Designing a minibinder against GroES

An arginine juts from a strand of GroES, the bacterial co-chaperonin, offering a binder both a positive charge to pair with and a long side chain to lean on.

Here is our target: MKLHPMEDRIVVRPAESEERTASGLVIPDTAKEKPQQGEVLAVGPGRRAEASGEIIPLDVKVGDRVVYSKYGGTEISVDGEDLLILSSRDVLAKVEK

And here is the starting minibinder, 63 residues long: GPRDPNADYYLEYDVFVAPKGKLDNIVLAKWYDTEKEMLAMKKKYEKEYPGYEVLAQIAKFKN

The predicted pose of the binder on its target:
Amino acid sequence: MKLHPMEDRIVVRPAESEERTASGLVIPDTAKEKPQQGEVLAVGPGRRAEASGEIIPLDVKVGDRVVYSKYGGTEISVDGEDLLILSSRDVLAKVEK
Amino acid sequence: GPRDPNADYYLEYDVFVAPKGKLDNIVLAKWYDTEKEMLAMKKKYEKEYPGYEVLAQIAKFKN
């Protein structure tokens, strides 16, 4: 991809998801605050520390799976694909194996 | 499950642990290869994190 996010921003491709119960049944959408997930497609160089001026690299890399807050992101369309630009603060967790 | 490079999508079987009422404060996020593993780990984390909400989700990613 040819997007290069600035500072602490990342580009994420949203994933579809559905919650499962212990029985494996899909829970109907009655909850308004479900975790959003996506794949990281691009990562900015990091943020500059105010005191030292040092660049602090992001703890997220291309290919990572992240849970994020959609309300902080900016939606974009690249080559007909709907993506999100997030700040690192919008990333709630990395999903690890 | 094992990734098929010829498929349009692949699945990840996720478990998230967060305090009840604070789903934006995730303390554990893991994924597994199968639904069986995911559901077994959901039960395990429910025992290990009393008072927390443990969510199991199937995430669909573009290949």

That arginine, target Arg65, meets binder Tyr10, Glu12 and Phe61. The binder's second and third strands pair with the target backbone, and its helix faces a target loop. All structures and changes in binding here are computed, with nothing measured. Each variant mutates the best binder so far, the incumbent.

We begin with F61Y, on the third strand, where phenylalanine rests against target Ala15, Gly38, Glu39 and Arg65. The mutation is expected to enhance affinity, and is kept. Tyrosine preserves that packing and adds a hydrogen bond to target Gln37, the likely benefit. Binder Gln57 and Ala59 now reach that glutamine too.

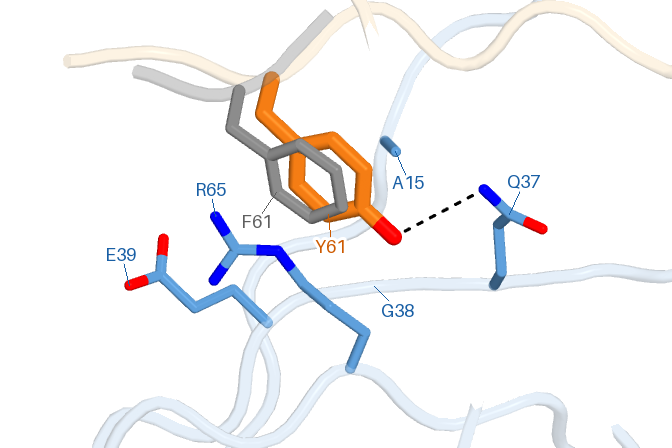
F61Y, with the old side chain gray, the new one orange, and target Ala15, Gln37, Gly38, Glu39 and Arg65 blue. Each close-up shows one of several predicted models, with close polar atoms joined by dashes; the description keeps to bonds found in a majority of the models.

Next door, K60A shortens a lysine that meets target Glu16 through packing, a salt bridge and a backbone hydrogen bond. The variant ranks lower. Only the backbone bond survives, suggesting that the long, positive side chain contributes here.

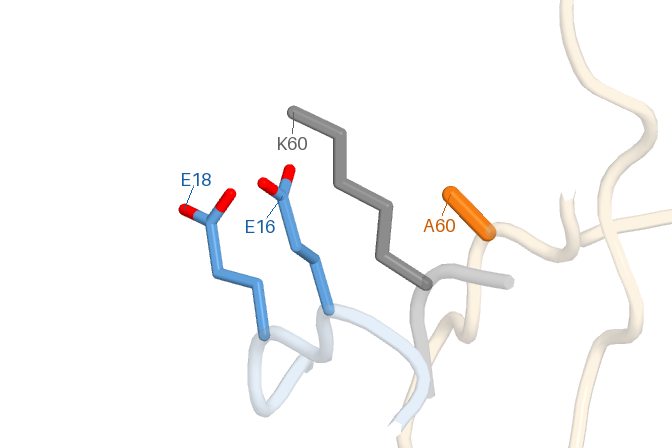
K60A beside target Glu16 and Glu18.

E53F/K60H changes the same lysine, plus a third-strand glutamate with no lasting target contact. Together they are predicted to be damaging. Phe53 finds no partner, and histidine, like alanine, holds target Glu16 by backbone alone, so the lost side-chain interaction may again be responsible.

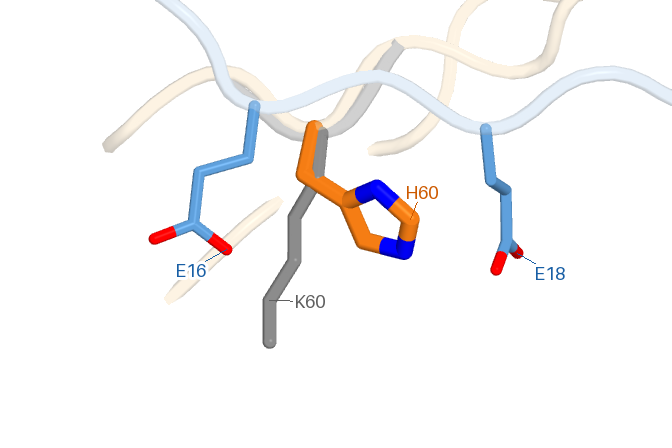
K60H near target Glu16 and Glu18, with the old binder overlaid on the new pose.

A7S/T34S alters two loop residues, neither in steady contact with GroES. This variant ranks higher and becomes the incumbent. The serines stay off the target too, but the binder's helix gains contacts with target Thr21, Ala22 and Gly24. The effect may be indirect, and we cannot assign it to either serine.

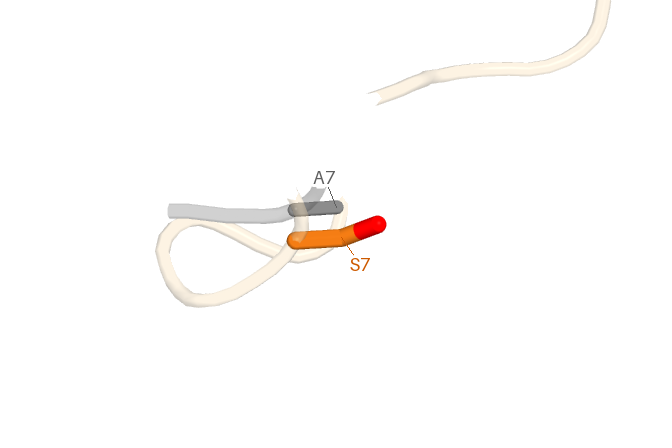
A7S, with no target residue close enough to draw.

Now take E12A/L55Q. Binder Glu12 forms a salt bridge with target Arg65, while binder Leu55 lies against target Glu19 and Pro35. Affinity is expected to fall sharply. Alanine scarcely reaches the arginine, and glutamine only grazes target Lys34. Losing either the charge pair or the nonpolar packing could explain it.

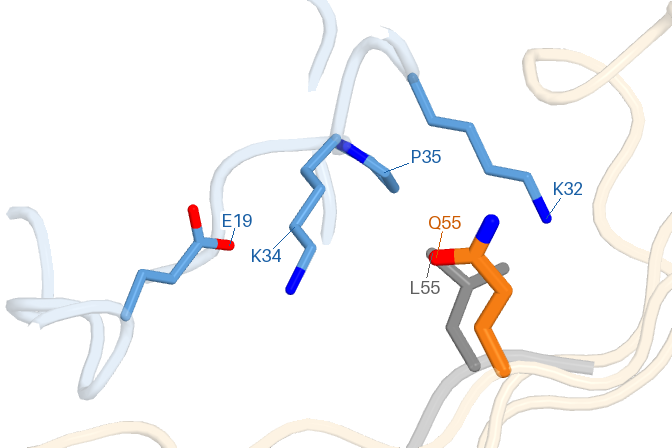
L55Q with target Glu19, Lys32, Lys34 and Pro35.

In F16Y/Q57E, the first-strand phenylalanine covers target Pro35, Gln37, Val67 and Val95, and the third-strand glutamine hydrogen-bonds to target Ser17 and Gln37. The pair ranks far lower. Tyr16 gains a bond to target Gln37 but leaves the proline; Glu57 keeps its bonds but brings negative charge near target Glu19. Repulsion and a hydroxyl in a greasy patch are both plausible costs.

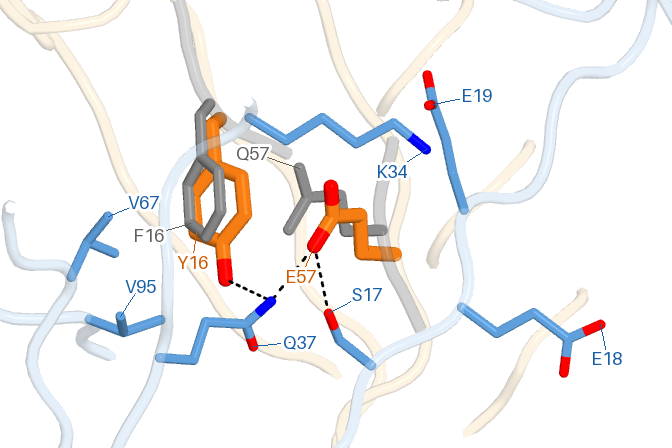
Q57E and F16Y among target Ser17, Glu19, Gln37, Val67 and Val95.

D24K reverses the charge of a loop aspartate touching target Leu92. It is predicted to be severely damaging, even though lysine keeps that contact and adds a salt bridge to target Glu33. The local contacts do not explain this, although elsewhere the binder's helix loses some of its packing.

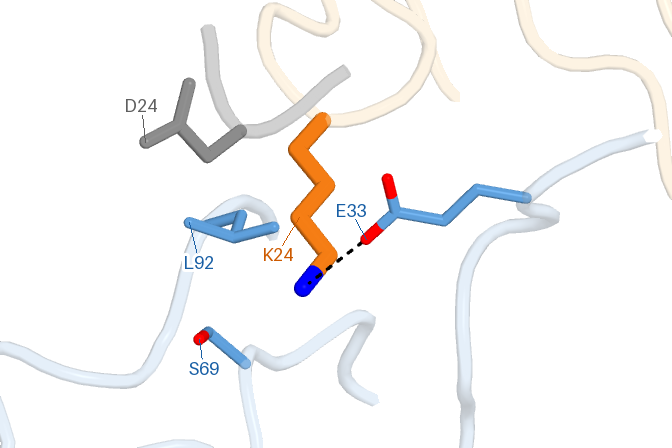
D24K with target Glu33, Ser69 and Leu92.

E12S/A59H replaces the glutamate paired with target Arg65 and an alanine resting on target Gln37. The variant ranks lower. Serine offers the arginine only a hydrogen bond, histidine spreads onto target Ala15 and Ser17, and the pose shifts. The missing charge or the added bulk may be to blame.

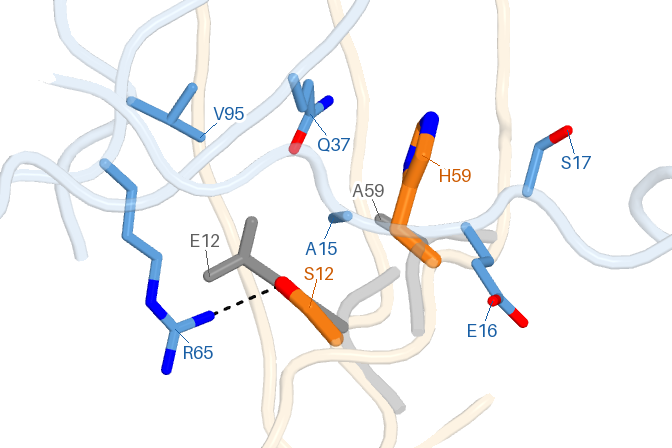
A59H and E12S near target Ala15, Ser17, Gln37 and Arg65.

A18W puts a large ring on the first strand, where alanine has no steady target contact. It is predicted to be tolerated, ranking about level, and the incumbent stays. Tryptophan reaches target Ala31 and Pro35, but other contacts go, including binder Glu35's salt bridge to target Arg20. Perhaps gains and losses cancel.

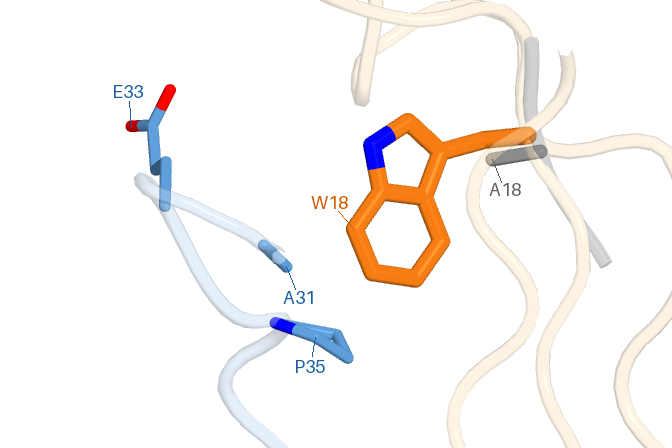
A18W beside target Ala31, Glu33 and Pro35.

D24Y/A29S changes the aspartate on target Leu92 and a second-strand alanine that touches target Val95 and pairs with the neighboring backbone. This is expected to reduce affinity greatly. Tyrosine adds contacts with target Glu33 and Ser69, while serine trades the valine contact for a bond to the backbone of target Lys94. Either the lost aspartate or the lost nonpolar contact could matter.

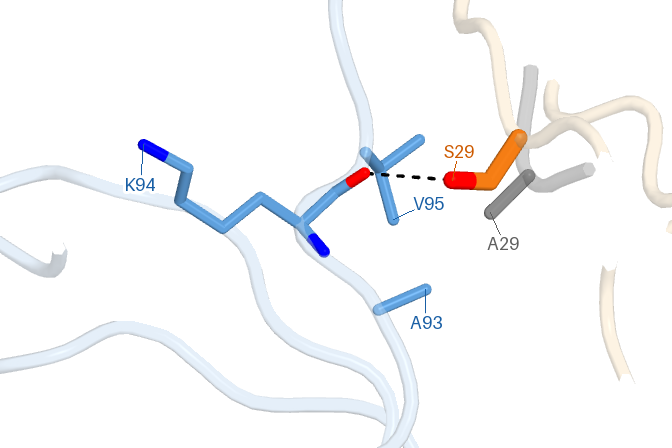
A29S with target Ala93, Lys94 and Val95.

Consider L39W/E53Q. The helix leucine touches target Gly24, and the glutamate, close to target Glu19, now forms a salt bridge with target Lys32. The variant ranks far below the incumbent. Tryptophan lies against target Ile27 instead, glutamine loses the bridge, and helix contacts with target Arg20 disappear. The large ring may unsettle the helix's fit, though its effect is not isolated.

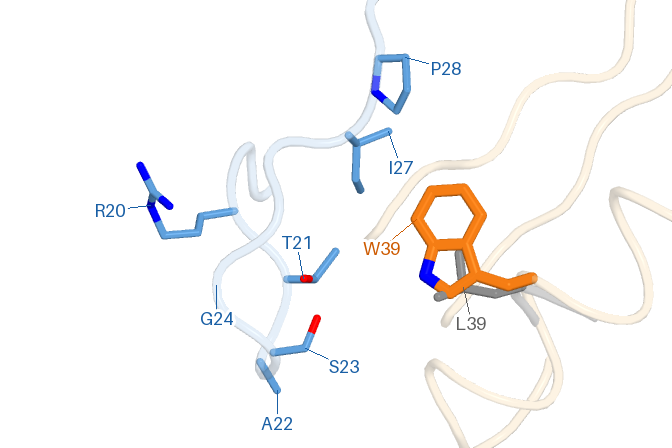
L39W by target Arg20 through Gly24, Ile27 and Pro28.

K42F/Y61F replaces a helix lysine lying on target Thr21 and Ala22, and the tyrosine bonded to target Gln37. A large loss of affinity is predicted. Phe42 merely brushes target Leu25, and Phe61 packs without the hydrogen bond. Our first variant suggests that the hydroxyl accounts for some of this.

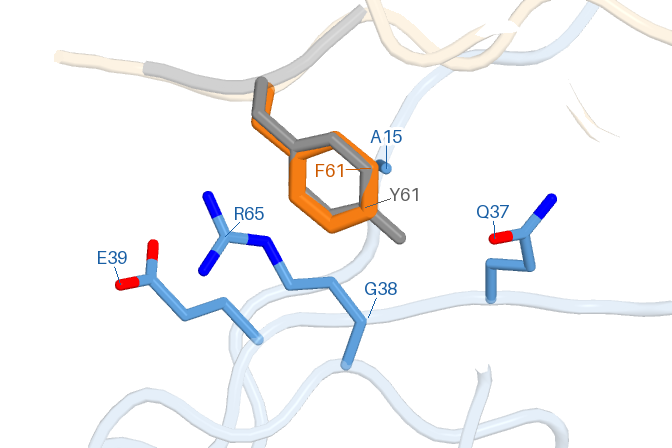
Y61F among target Ala15, Gln37, Gly38, Glu39 and Arg65.

R3H/L55I changes a loop arginine near target Arg65 and the leucine on target Glu19 and Pro35. The pair is predicted to be advantageous, and both are carried forward. His3 makes no lasting contact, isoleucine keeps the packing, and binder Gln57 gains a bond to the backbone of target Pro35. Relieved repulsion, a better-seated strand, or both may help.

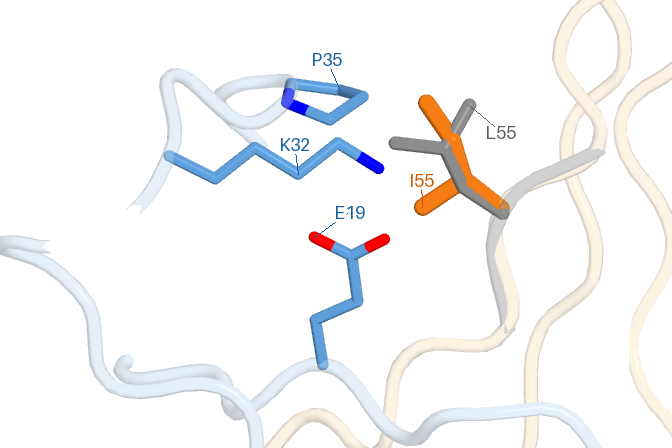
L55I with target Glu19, Lys32 and Pro35.

D24L/Q57H alters the aspartate on target Leu92 and the glutamine bonded to target Ser17, Gln37 and Pro35. It ranks much lower. Leucine keeps the aspartate's contact, while histidine retains the bonds except that to the proline backbone. That loss may contribute, as may reduced packing by the binder's helix.

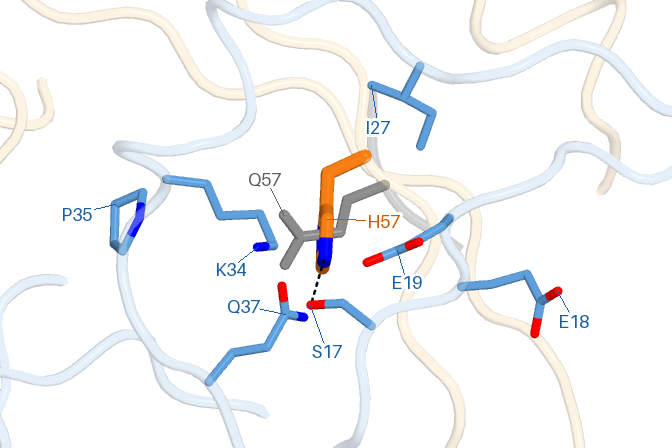
Q57H near target Ser17, Glu19, Pro35 and Gln37.

K42R/E53D preserves both charges, at the lysine on target Thr21 and Ala22 and the glutamate paired with target Lys32. Affinity is expected to drop. Arginine bonds to the backbone of target Arg20 and Thr21 in place of packing, and aspartate loses the salt bridge. Reach and shape seem to matter beyond charge.

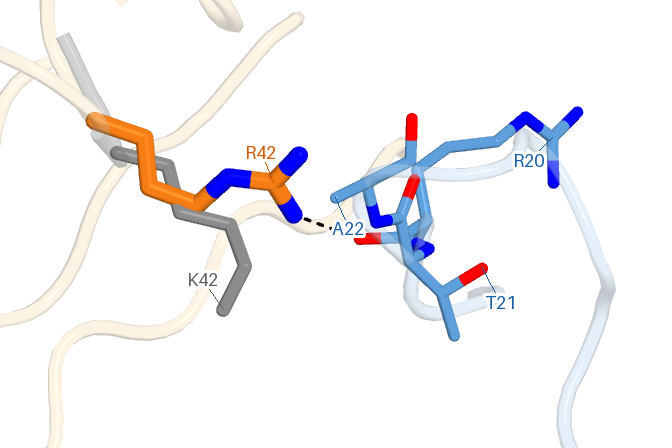
K42R beside target Arg20, Thr21 and Ala22.

D14A/L23F replaces a first-strand aspartate bonded to target Gln37 and a loop leucine against target Glu33 and Lys34. The combination is predicted to be very damaging. Alanine cannot make that bond, phenylalanine moves to target Pro35, and binder Gln57 loses its bond to target Ser17. A disrupted polar network is one likely cause.

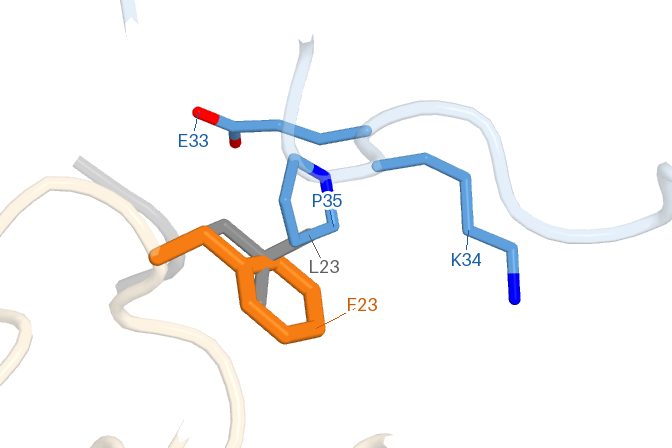
L23F with target Glu33, Lys34 and Pro35.

The best design overall therefore carries R3H/A7S/T34S/L55I/F61Y. It ranks far higher than the start, and its interface is predicted with confidence.

Its sequence is: GPHDPNSDYYLEYDVFVAPKGKLDNIVLAKWYDSEKEMLAMKKKYEKEYPGYEVIAQIAKYKN

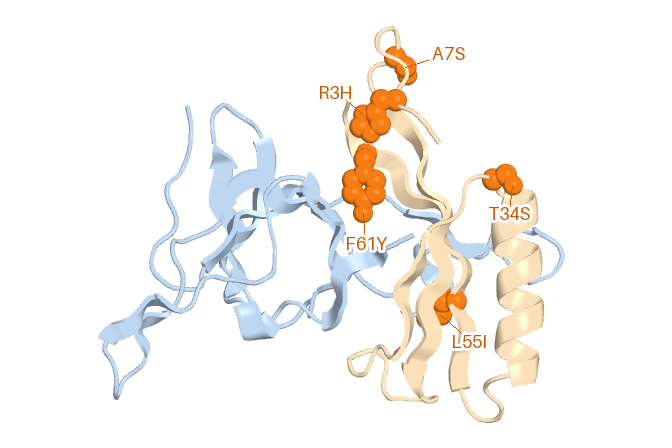
The final complex, with the target pale blue, the binder pale orange, and side chains that differ from the start as orange spheres.

So what does GroES want? The predictions favor strands paired with the target backbone from Glu16 to Arg20 and at Glu96, with binder Asp14, Gln57 and Tyr61 hydrogen-bonding to target Gln37. Of these, only the tyrosine's benefit is isolated. Near target Arg65, they favor glutamate at binder position 12, and possibly no arginine at 3. Around target Pro35 and Val95, they lean toward nonpolar binder residues: Phe16, Ala29 and Ile55. They also favor keeping binder Leu39 and Lys42 against the target loop, Glu53 within reach of target Lys32, and lysine at binder position 60, although its salt bridge is absent from the final model.

They discourage bulky aromatics at those helix positions and replacement of binder Asp24, where every variant ranks far lower for no clear local reason. Most of these lessons come from paired mutations, so hold them loosely. Above all, avoid judging a mutation by its new contact alone, because predicted affinity can fall even as a salt bridge appears.